Interviewer: What is the starting design, and how does it sit on its target?

Designer: It is an antibody Fv modelled against small ribosomal subunit protein bS20 from an Acidobacteriota bacterium. Every effect on binding described here comes from computed structures and interfaces, with no experiment behind it.

Interviewer: Here are the sequences, numbered sequentially along each chain.

Target: MANIKSAAKKARRDVKARLRNRGSRSSLKTQLKSFDALILSGNRAEALKLLPAIFGLVDRAQKTGLIHKNAANRKKSRLSIKVKKLK

Starting design: VH: QVQLQQSGAELAKPGASVNLSCKASGYSFTKHLMHWVKQRPGQGLEWIGYIFPGLDIASYNQQFKDKATLTADKSSSTAYMQLSRLTYEDSSVYYCAREGYYKDPFDYVMDVWGTGTTVTVSS VL: DVLMTQIPLSLPVSLGDQASISCRSSQNLLHFKGFYRLEWYLQKPGQSPKLLIYKASNRFSGVPDRFSGSGSGTDFTLKISRVEAEDLGVYYCFQSLHETETFGSGTKLEIK

Co-folded model of the target and the binder:
Amino acid sequence: MANIKSAAKKARRDVKARLRNRGSRSSLKTQLKSFDALILSGNRAEALKLLPAIFGLVDRAQKTGLIHKNAANRKKSRLSIKVKKLK
Amino acid sequence: QVQLQQSGAELAKPGASVNLSCKASGYSFTKHLMHWVKQRPGQGLEWIGYIFPGLDIASYNQQFKDKATLTADKSSSTAYMQLSRLTYEDSSVYYCAREGYYKDPFDYVMDVWGTGTTVTVSS
Amino acid sequence: DVLMTQIPLSLPVSLGDQASISCRSSQNLLHFKGFYRLEWYLQKPGQSPKLLIYKASNRFSGVPDRFSGSGSGTDFTLKISRVEAEDLGVYYCFQSLHETETFGSGTKLEIK
């Protein structure tokens, strides 16, 4: 009885964690698409304004294991290069 | 608690330079833009520019491009504005303001303001 | 640069009055995501500015519902349904869509 209830509670937590992680990945992908569109259109001001939020999403994704540290560092480096080219 | 602590009043002569500081606390300094705003005595607000400390990239009002230099020190969470070649028209209160995003990444607004630094240029 | 024109420059009121402040931009403020990059700030005497309204019509946290923003394109309005003493000061519109971001000239809300 107690073991069944404890296992059910853990299963609900695991489902909640998966849904949060999937939502975070989708949000990061959405904002990266927006950033790339702003870079392509030459809109430096809006790209810079969006960049802090993207850095936050990348850091959260790394902390929660959604992306590896090397991938997170590569994303930040590529974003930095793109913005600096627009000057 | 998010706070912006600005440096004390400055008295300078024409032709000199001053360096104003804005120390941030209570949030991640490198993940927010920092704006600078000028207000002459009894007059309105003028946007000077902002810096993104995370990449050390700044954007300027063209009128201030040769007047103001924006920098940031990540280790002390402090934004700086240097005003060069001071004239009497640079006598003003200067504010720093953090740009945050509220509920959505596109909700970026100047949500926290410093108390201002008064610069007086006189001979 | 985007010119932000506020009308009136001075607005004398009695407490409890309605107040209406106009802001016109020289360029359209529509963001590609479908919202307007127009903000309203209040600067009370001796204080730093404080955010009231963002995206033309959204009240910032803690702002009373007697404040409302509206408008589109180049024409925007801030309304105060019943002016209270704490509402006195200078109101600024601000556009942050175009690169040199710009404030309006300000509207001083003061007692008659």

Which residues meet?

Designer: The site is largely helical. Target Lys49 forms salt bridges with heavy-chain Glu99 and light-chain Glu101. Target Glu46 pairs with light-chain Arg37 and hydrogen-bonds to light-chain His31 and heavy-chain Tyr108. Nearby, the antibody's loops cover target Leu38, Leu48, Leu50 and Leu51.

Interviewer: What does the first round, heavy-chain F52Y + light-chain S96N, do?

Designer: It is predicted to be beneficial and becomes the template, the design that subsequent edits build on. In CDR-H2, Phe52 rests on target Leu51, whereas Tyr52 lies against Leu48 and Pro52, perhaps a better seat for the ring. Position 96 in CDR-L3 only grazes the target either way. Heavy-chain Phe106 also reaches target Ser34. Neither edit can be credited alone.

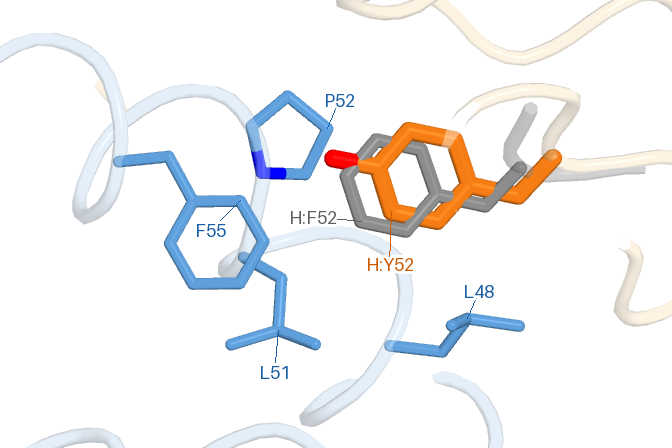
Heavy-chain F52Y near target Leu48, Leu51, Pro52 and Phe55, with old side chains gray, new ones orange and target residues blue. These views use one predicted model apiece and draw its polar contacts as dashes; the description keeps to bonds found in a majority of the models.

Interviewer: And heavy-chain K31V + F106R?

Designer: Predicted affinity is far lower, and the model cannot place the antibody reliably. In the template, CDR-H1 Lys31 pairs with target Asp59, and CDR-H3 Phe106 covers Ser34 and Leu50. Valine cannot form that salt bridge, and arginine brings charge to a partly nonpolar patch.

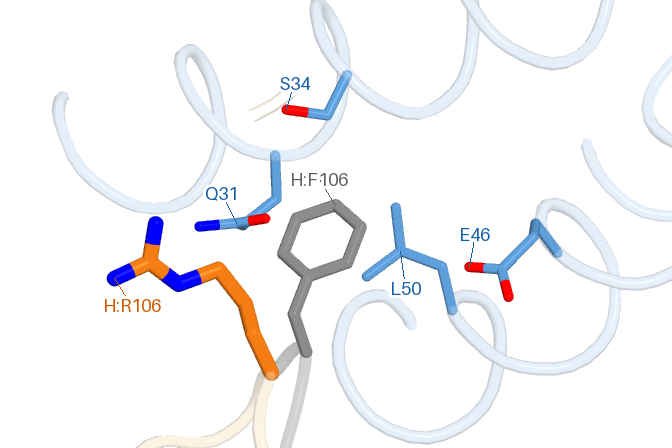
Heavy-chain F106R overlaid on the template's pose, with target Gln31, Ser34, Glu46 and Leu50.

Interviewer: What about heavy-chain F106T + light-chain R37E?

Designer: Computed binding drops sharply, with no dependable pose. Threonine is probably too small to cover target Leu50 as the ring does. In CDR-L1, replacing Arg37 with glutamate would turn attraction to target Glu46 into repulsion.

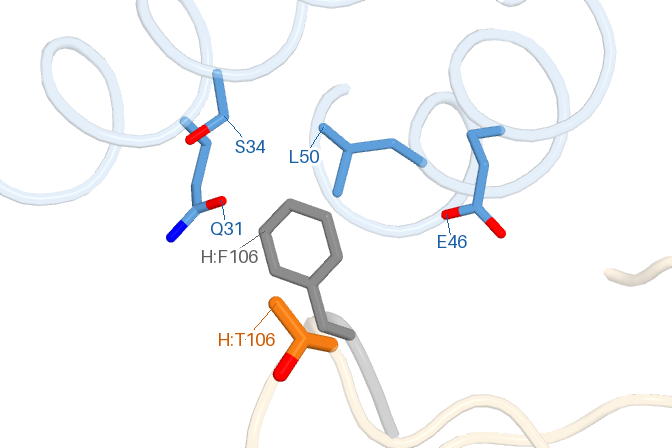
Heavy-chain F106T overlaid on the template's pose, with target Gln31, Ser34, Glu46 and Leu50.

Interviewer: How does light-chain H31Y + F32M fare?

Designer: It is much less likely to bind, by the model, and its placement is uncertain. The bulkier tyrosine may disrupt His31's hydrogen bond to target Glu46, while flexible methionine may cover Leu38 less well than Phe32's flat ring.

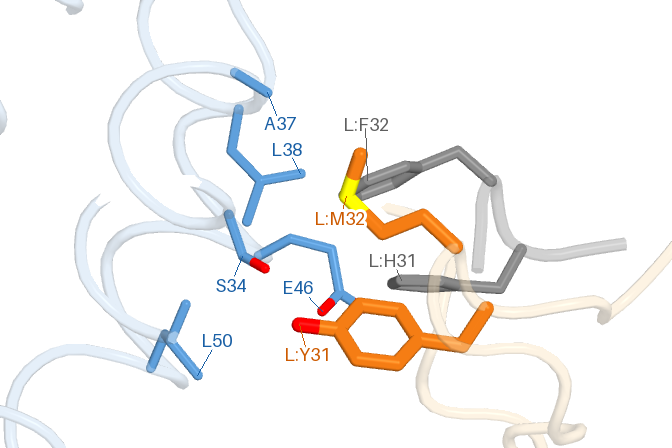
Light-chain H31Y + F32M near target Ser34, Ala37, Leu38, Glu46 and Leu50.

Interviewer: Next, heavy-chain L55S + Y108F?

Designer: The pair is predicted to be strongly deleterious, leaving no trustworthy pose. Serine shortens the CDR-H2 side chain touching target Ser80. In CDR-H3, Tyr108 lies against Glu46 and Lys49, and phenylalanine lacks the hydroxyl to hydrogen-bond with Glu46. Either loss could matter.

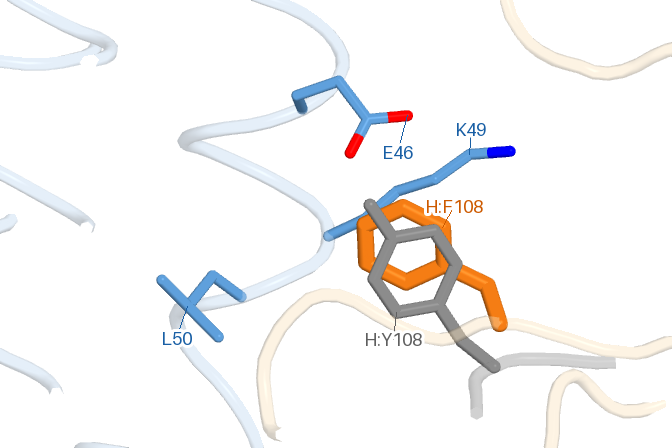
Heavy-chain Y108F overlaid on the template's pose, with target Glu46, Lys49 and Leu50.

Interviewer: And heavy-chain F106W + Y108E?

Designer: Predicted affinity falls steeply, and no convincing arrangement emerges. Tryptophan may crowd the space by target Ser34 and Leu50, while glutamate removes Tyr108's ring and would put negative charge beside Glu46.

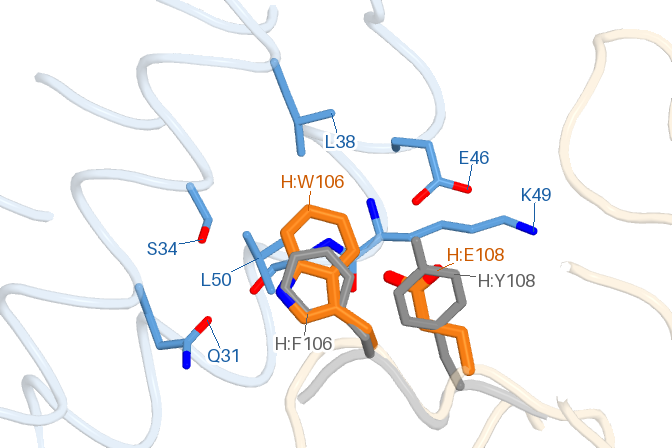
Heavy-chain F106W + Y108E overlaid on the template's pose, with target Gln31, Ser34, Leu38, Glu46, Lys49 and Leu50.

Interviewer: What happens with heavy-chain H35R + Y101K?

Designer: Computed binding goes down. His35 in CDR-H1 only brushes target Lys49, but arginine puts a like charge close to it, and the salt bridge from heavy-chain Glu99 disappears. In CDR-H3, Lys101 loses the tyrosine's packing on target Pro52 and Ala53. New light-chain contacts apparently fail to compensate.

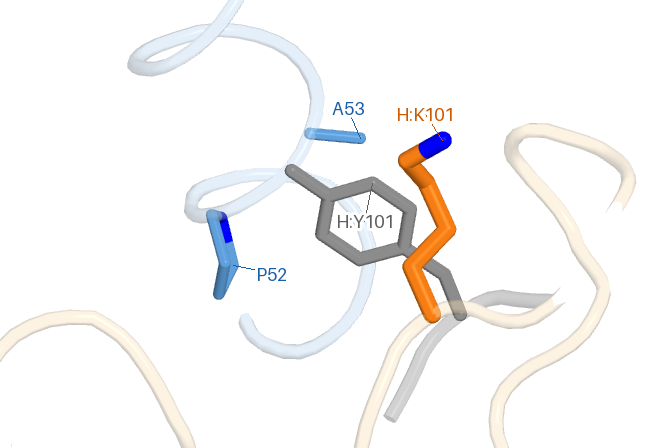
Heavy-chain Y101K near target Pro52 and Ala53.

Interviewer: How about heavy-chain Y50A + L55I?

Designer: This is predicted to be neutral, so the template stays. In CDR-H2, Ala50 gives up the tyrosine's contacts with target Leu48 and Lys49, while Ile55 keeps Ser80 and adds Phe55. The heavy-chain Lys31 salt bridge goes, but a backbone hydrogen bond to target Arg44 appears. Gains may offset losses.

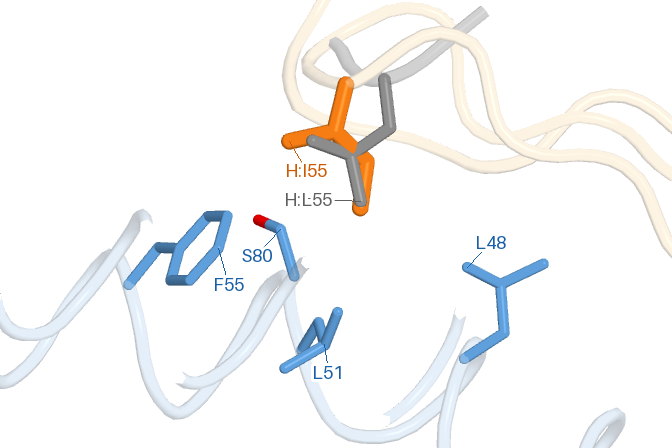
Heavy-chain L55I near target Leu48, Leu51, Phe55 and Ser80.

Interviewer: And heavy-chain L33M + E99Q?

Designer: Predicted affinity is about the same, and neither edit is kept. In CDR-H1, Met33 extends the leucine's contact with target Lys49 to Leu48 and Pro52, though heavy-chain Tyr50 and Tyr52 lose Leu48. In CDR-H3, Gln99 trades the Lys49 salt bridge for a hydrogen bond to that residue's backbone, suggesting the charge is replaceable.

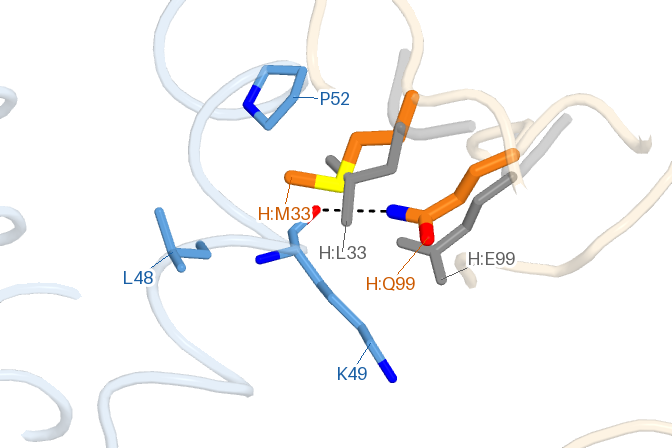
Heavy-chain L33M + E99Q near target Leu48, Lys49 and Pro52.

Interviewer: What does heavy-chain Y52N + P105V do?

Designer: The antibody becomes far less likely to bind, by the model, and has no settled position. Asparagine removes the ring lying on target Leu48 and Pro52. Heavy-chain Pro105 touches target Gln31 and Ala53, and replacing it may also loosen CDR-H3.

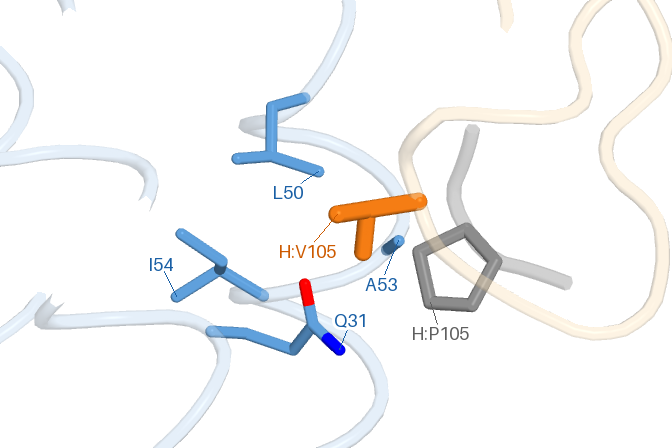
Heavy-chain P105V overlaid on the template's pose, with target Gln31, Leu50, Ala53 and Ile54.

Interviewer: Then heavy-chain Y50V + F106R?

Designer: Computed binding goes down heavily, without a reliable pose. Both rings are lost, one from target Leu48 and Lys49, the other from Ser34 and Leu50. Since position 50 tolerates alanine alongside L55I, Arg106 is the likelier cause.

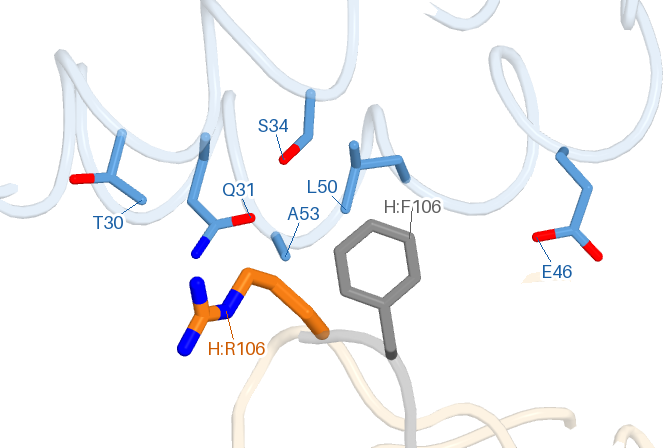
Heavy-chain F106R overlaid on the template's pose, with target Thr30, Gln31, Ser34, Glu46, Leu50 and Ala53.

Interviewer: What about heavy-chain Y52F + light-chain F32S?

Designer: That is predicted to be deleterious. The restored Phe52 still packs, on target Leu51 and Pro52, but Ser32 lets go of Leu38. Light-chain Arg37 also loses its salt bridge to Glu46, so the Phe32 ring may help steady CDR-L1.

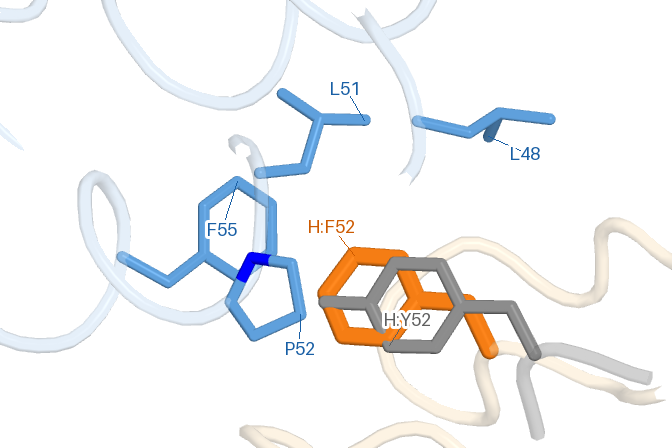
Heavy-chain Y52F near target Leu48, Leu51, Pro52 and Phe55.

Interviewer: And heavy-chain L55I + light-chain N96S?

Designer: Computed binding is essentially unchanged, and the template stands. Ile55 keeps target Ser80 and adds Leu48, Phe55 and a backbone hydrogen bond to Lys84. Ser96, like the asparagine, only skims Glu46 and Lys49. The extra contacts bring no evident gain.

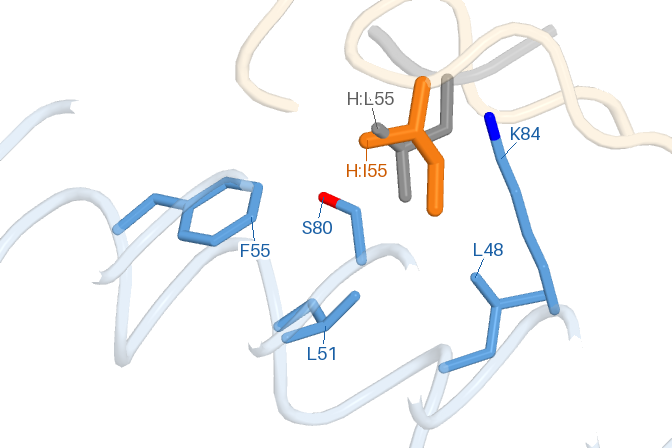
Heavy-chain L55I near target Leu48, Leu51, Phe55, Ser80 and Lys84.

Interviewer: How does heavy-chain D104S + light-chain F32I fare?

Designer: Predicted affinity is lower, which the contacts do not explain. Position 104 in CDR-H3 has no stable target contact either way, and Ile32 keeps target Leu38 while adding Ala37. Ring shape or loop conformation may matter.

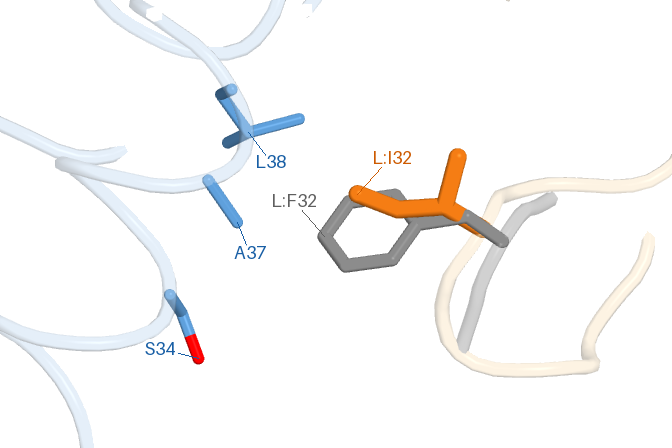
Light-chain F32I near target Ser34, Ala37 and Leu38.

Interviewer: What about heavy-chain E99L + V109A?

Designer: Computed binding goes up, making this the template. Leu99 gives up the salt bridge but still lies against target Lys49, while CDR-H3 position 109 stays off the target. Lys49 gains hydrogen bonds from heavy-chain Tyr101, to its backbone, and Tyr108, and one with the backbone of light-chain Asn96. These may outweigh the lost bridge and heavy-chain Lys31's lost pairing with target Asp59, though the two edits cannot be separated.

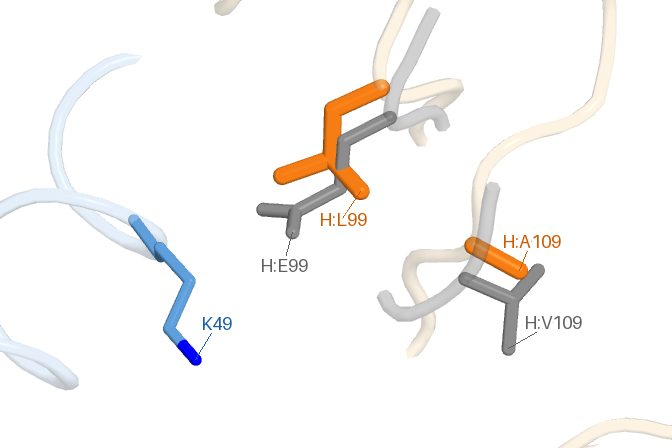
Heavy-chain E99L + V109A near target Lys49.

Interviewer: Which design comes out best overall?

Designer: That one, carrying heavy-chain F52Y + E99L + V109A and light-chain S96N. Its predicted affinity is higher than the starting design's, and its interface is modelled with confidence.

Final design: VH: QVQLQQSGAELAKPGASVNLSCKASGYSFTKHLMHWVKQRPGQGLEWIGYIYPGLDIASYNQQFKDKATLTADKSSSTAYMQLSRLTYEDSSVYYCARLGYYKDPFDYAMDVWGTGTTVTVSS VL: DVLMTQIPLSLPVSLGDQASISCRSSQNLLHFKGFYRLEWYLQKPGQSPKLLIYKASNRFSGVPDRFSGSGSGTDFTLKISRVEAEDLGVYYCFQNLHETETFGSGTKLEIK

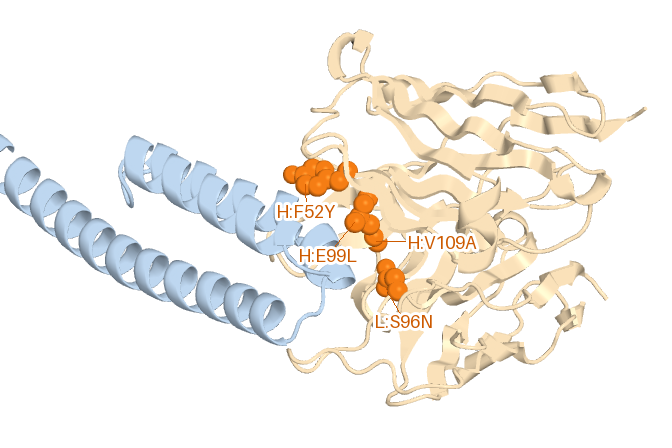
The final complex, with the target pale blue, the antibody pale orange and side chains differing from the start as orange spheres.

Interviewer: So what does this target want from a binder?

Designer: The predictions favor surrounding target Lys49 with nonpolar packing and hydrogen bonds, using heavy-chain Leu99, Tyr101 and Tyr108, with light-chain Glu101 supplying a salt bridge. Target Glu46 suits a positive charge and hydrogen-bond donors: light-chain Arg37 and His31, and heavy-chain Tyr108.

They also favor rings on the nonpolar patches: heavy-chain Tyr52 on target Leu51 and Pro52, heavy-chain Phe106 on Leu50, and light-chain Phe32 on Leu38. Heavy-chain position 55 accepts leucine or isoleucine, and position 50 appears more forgiving.

Because every round pairs two edits, single-residue lessons remain inferences. Still, the predictions argue against positive charge beside target Lys49, negative charge beside Glu46, and replacing heavy-chain Phe106, heavy-chain Tyr108 or light-chain Phe32.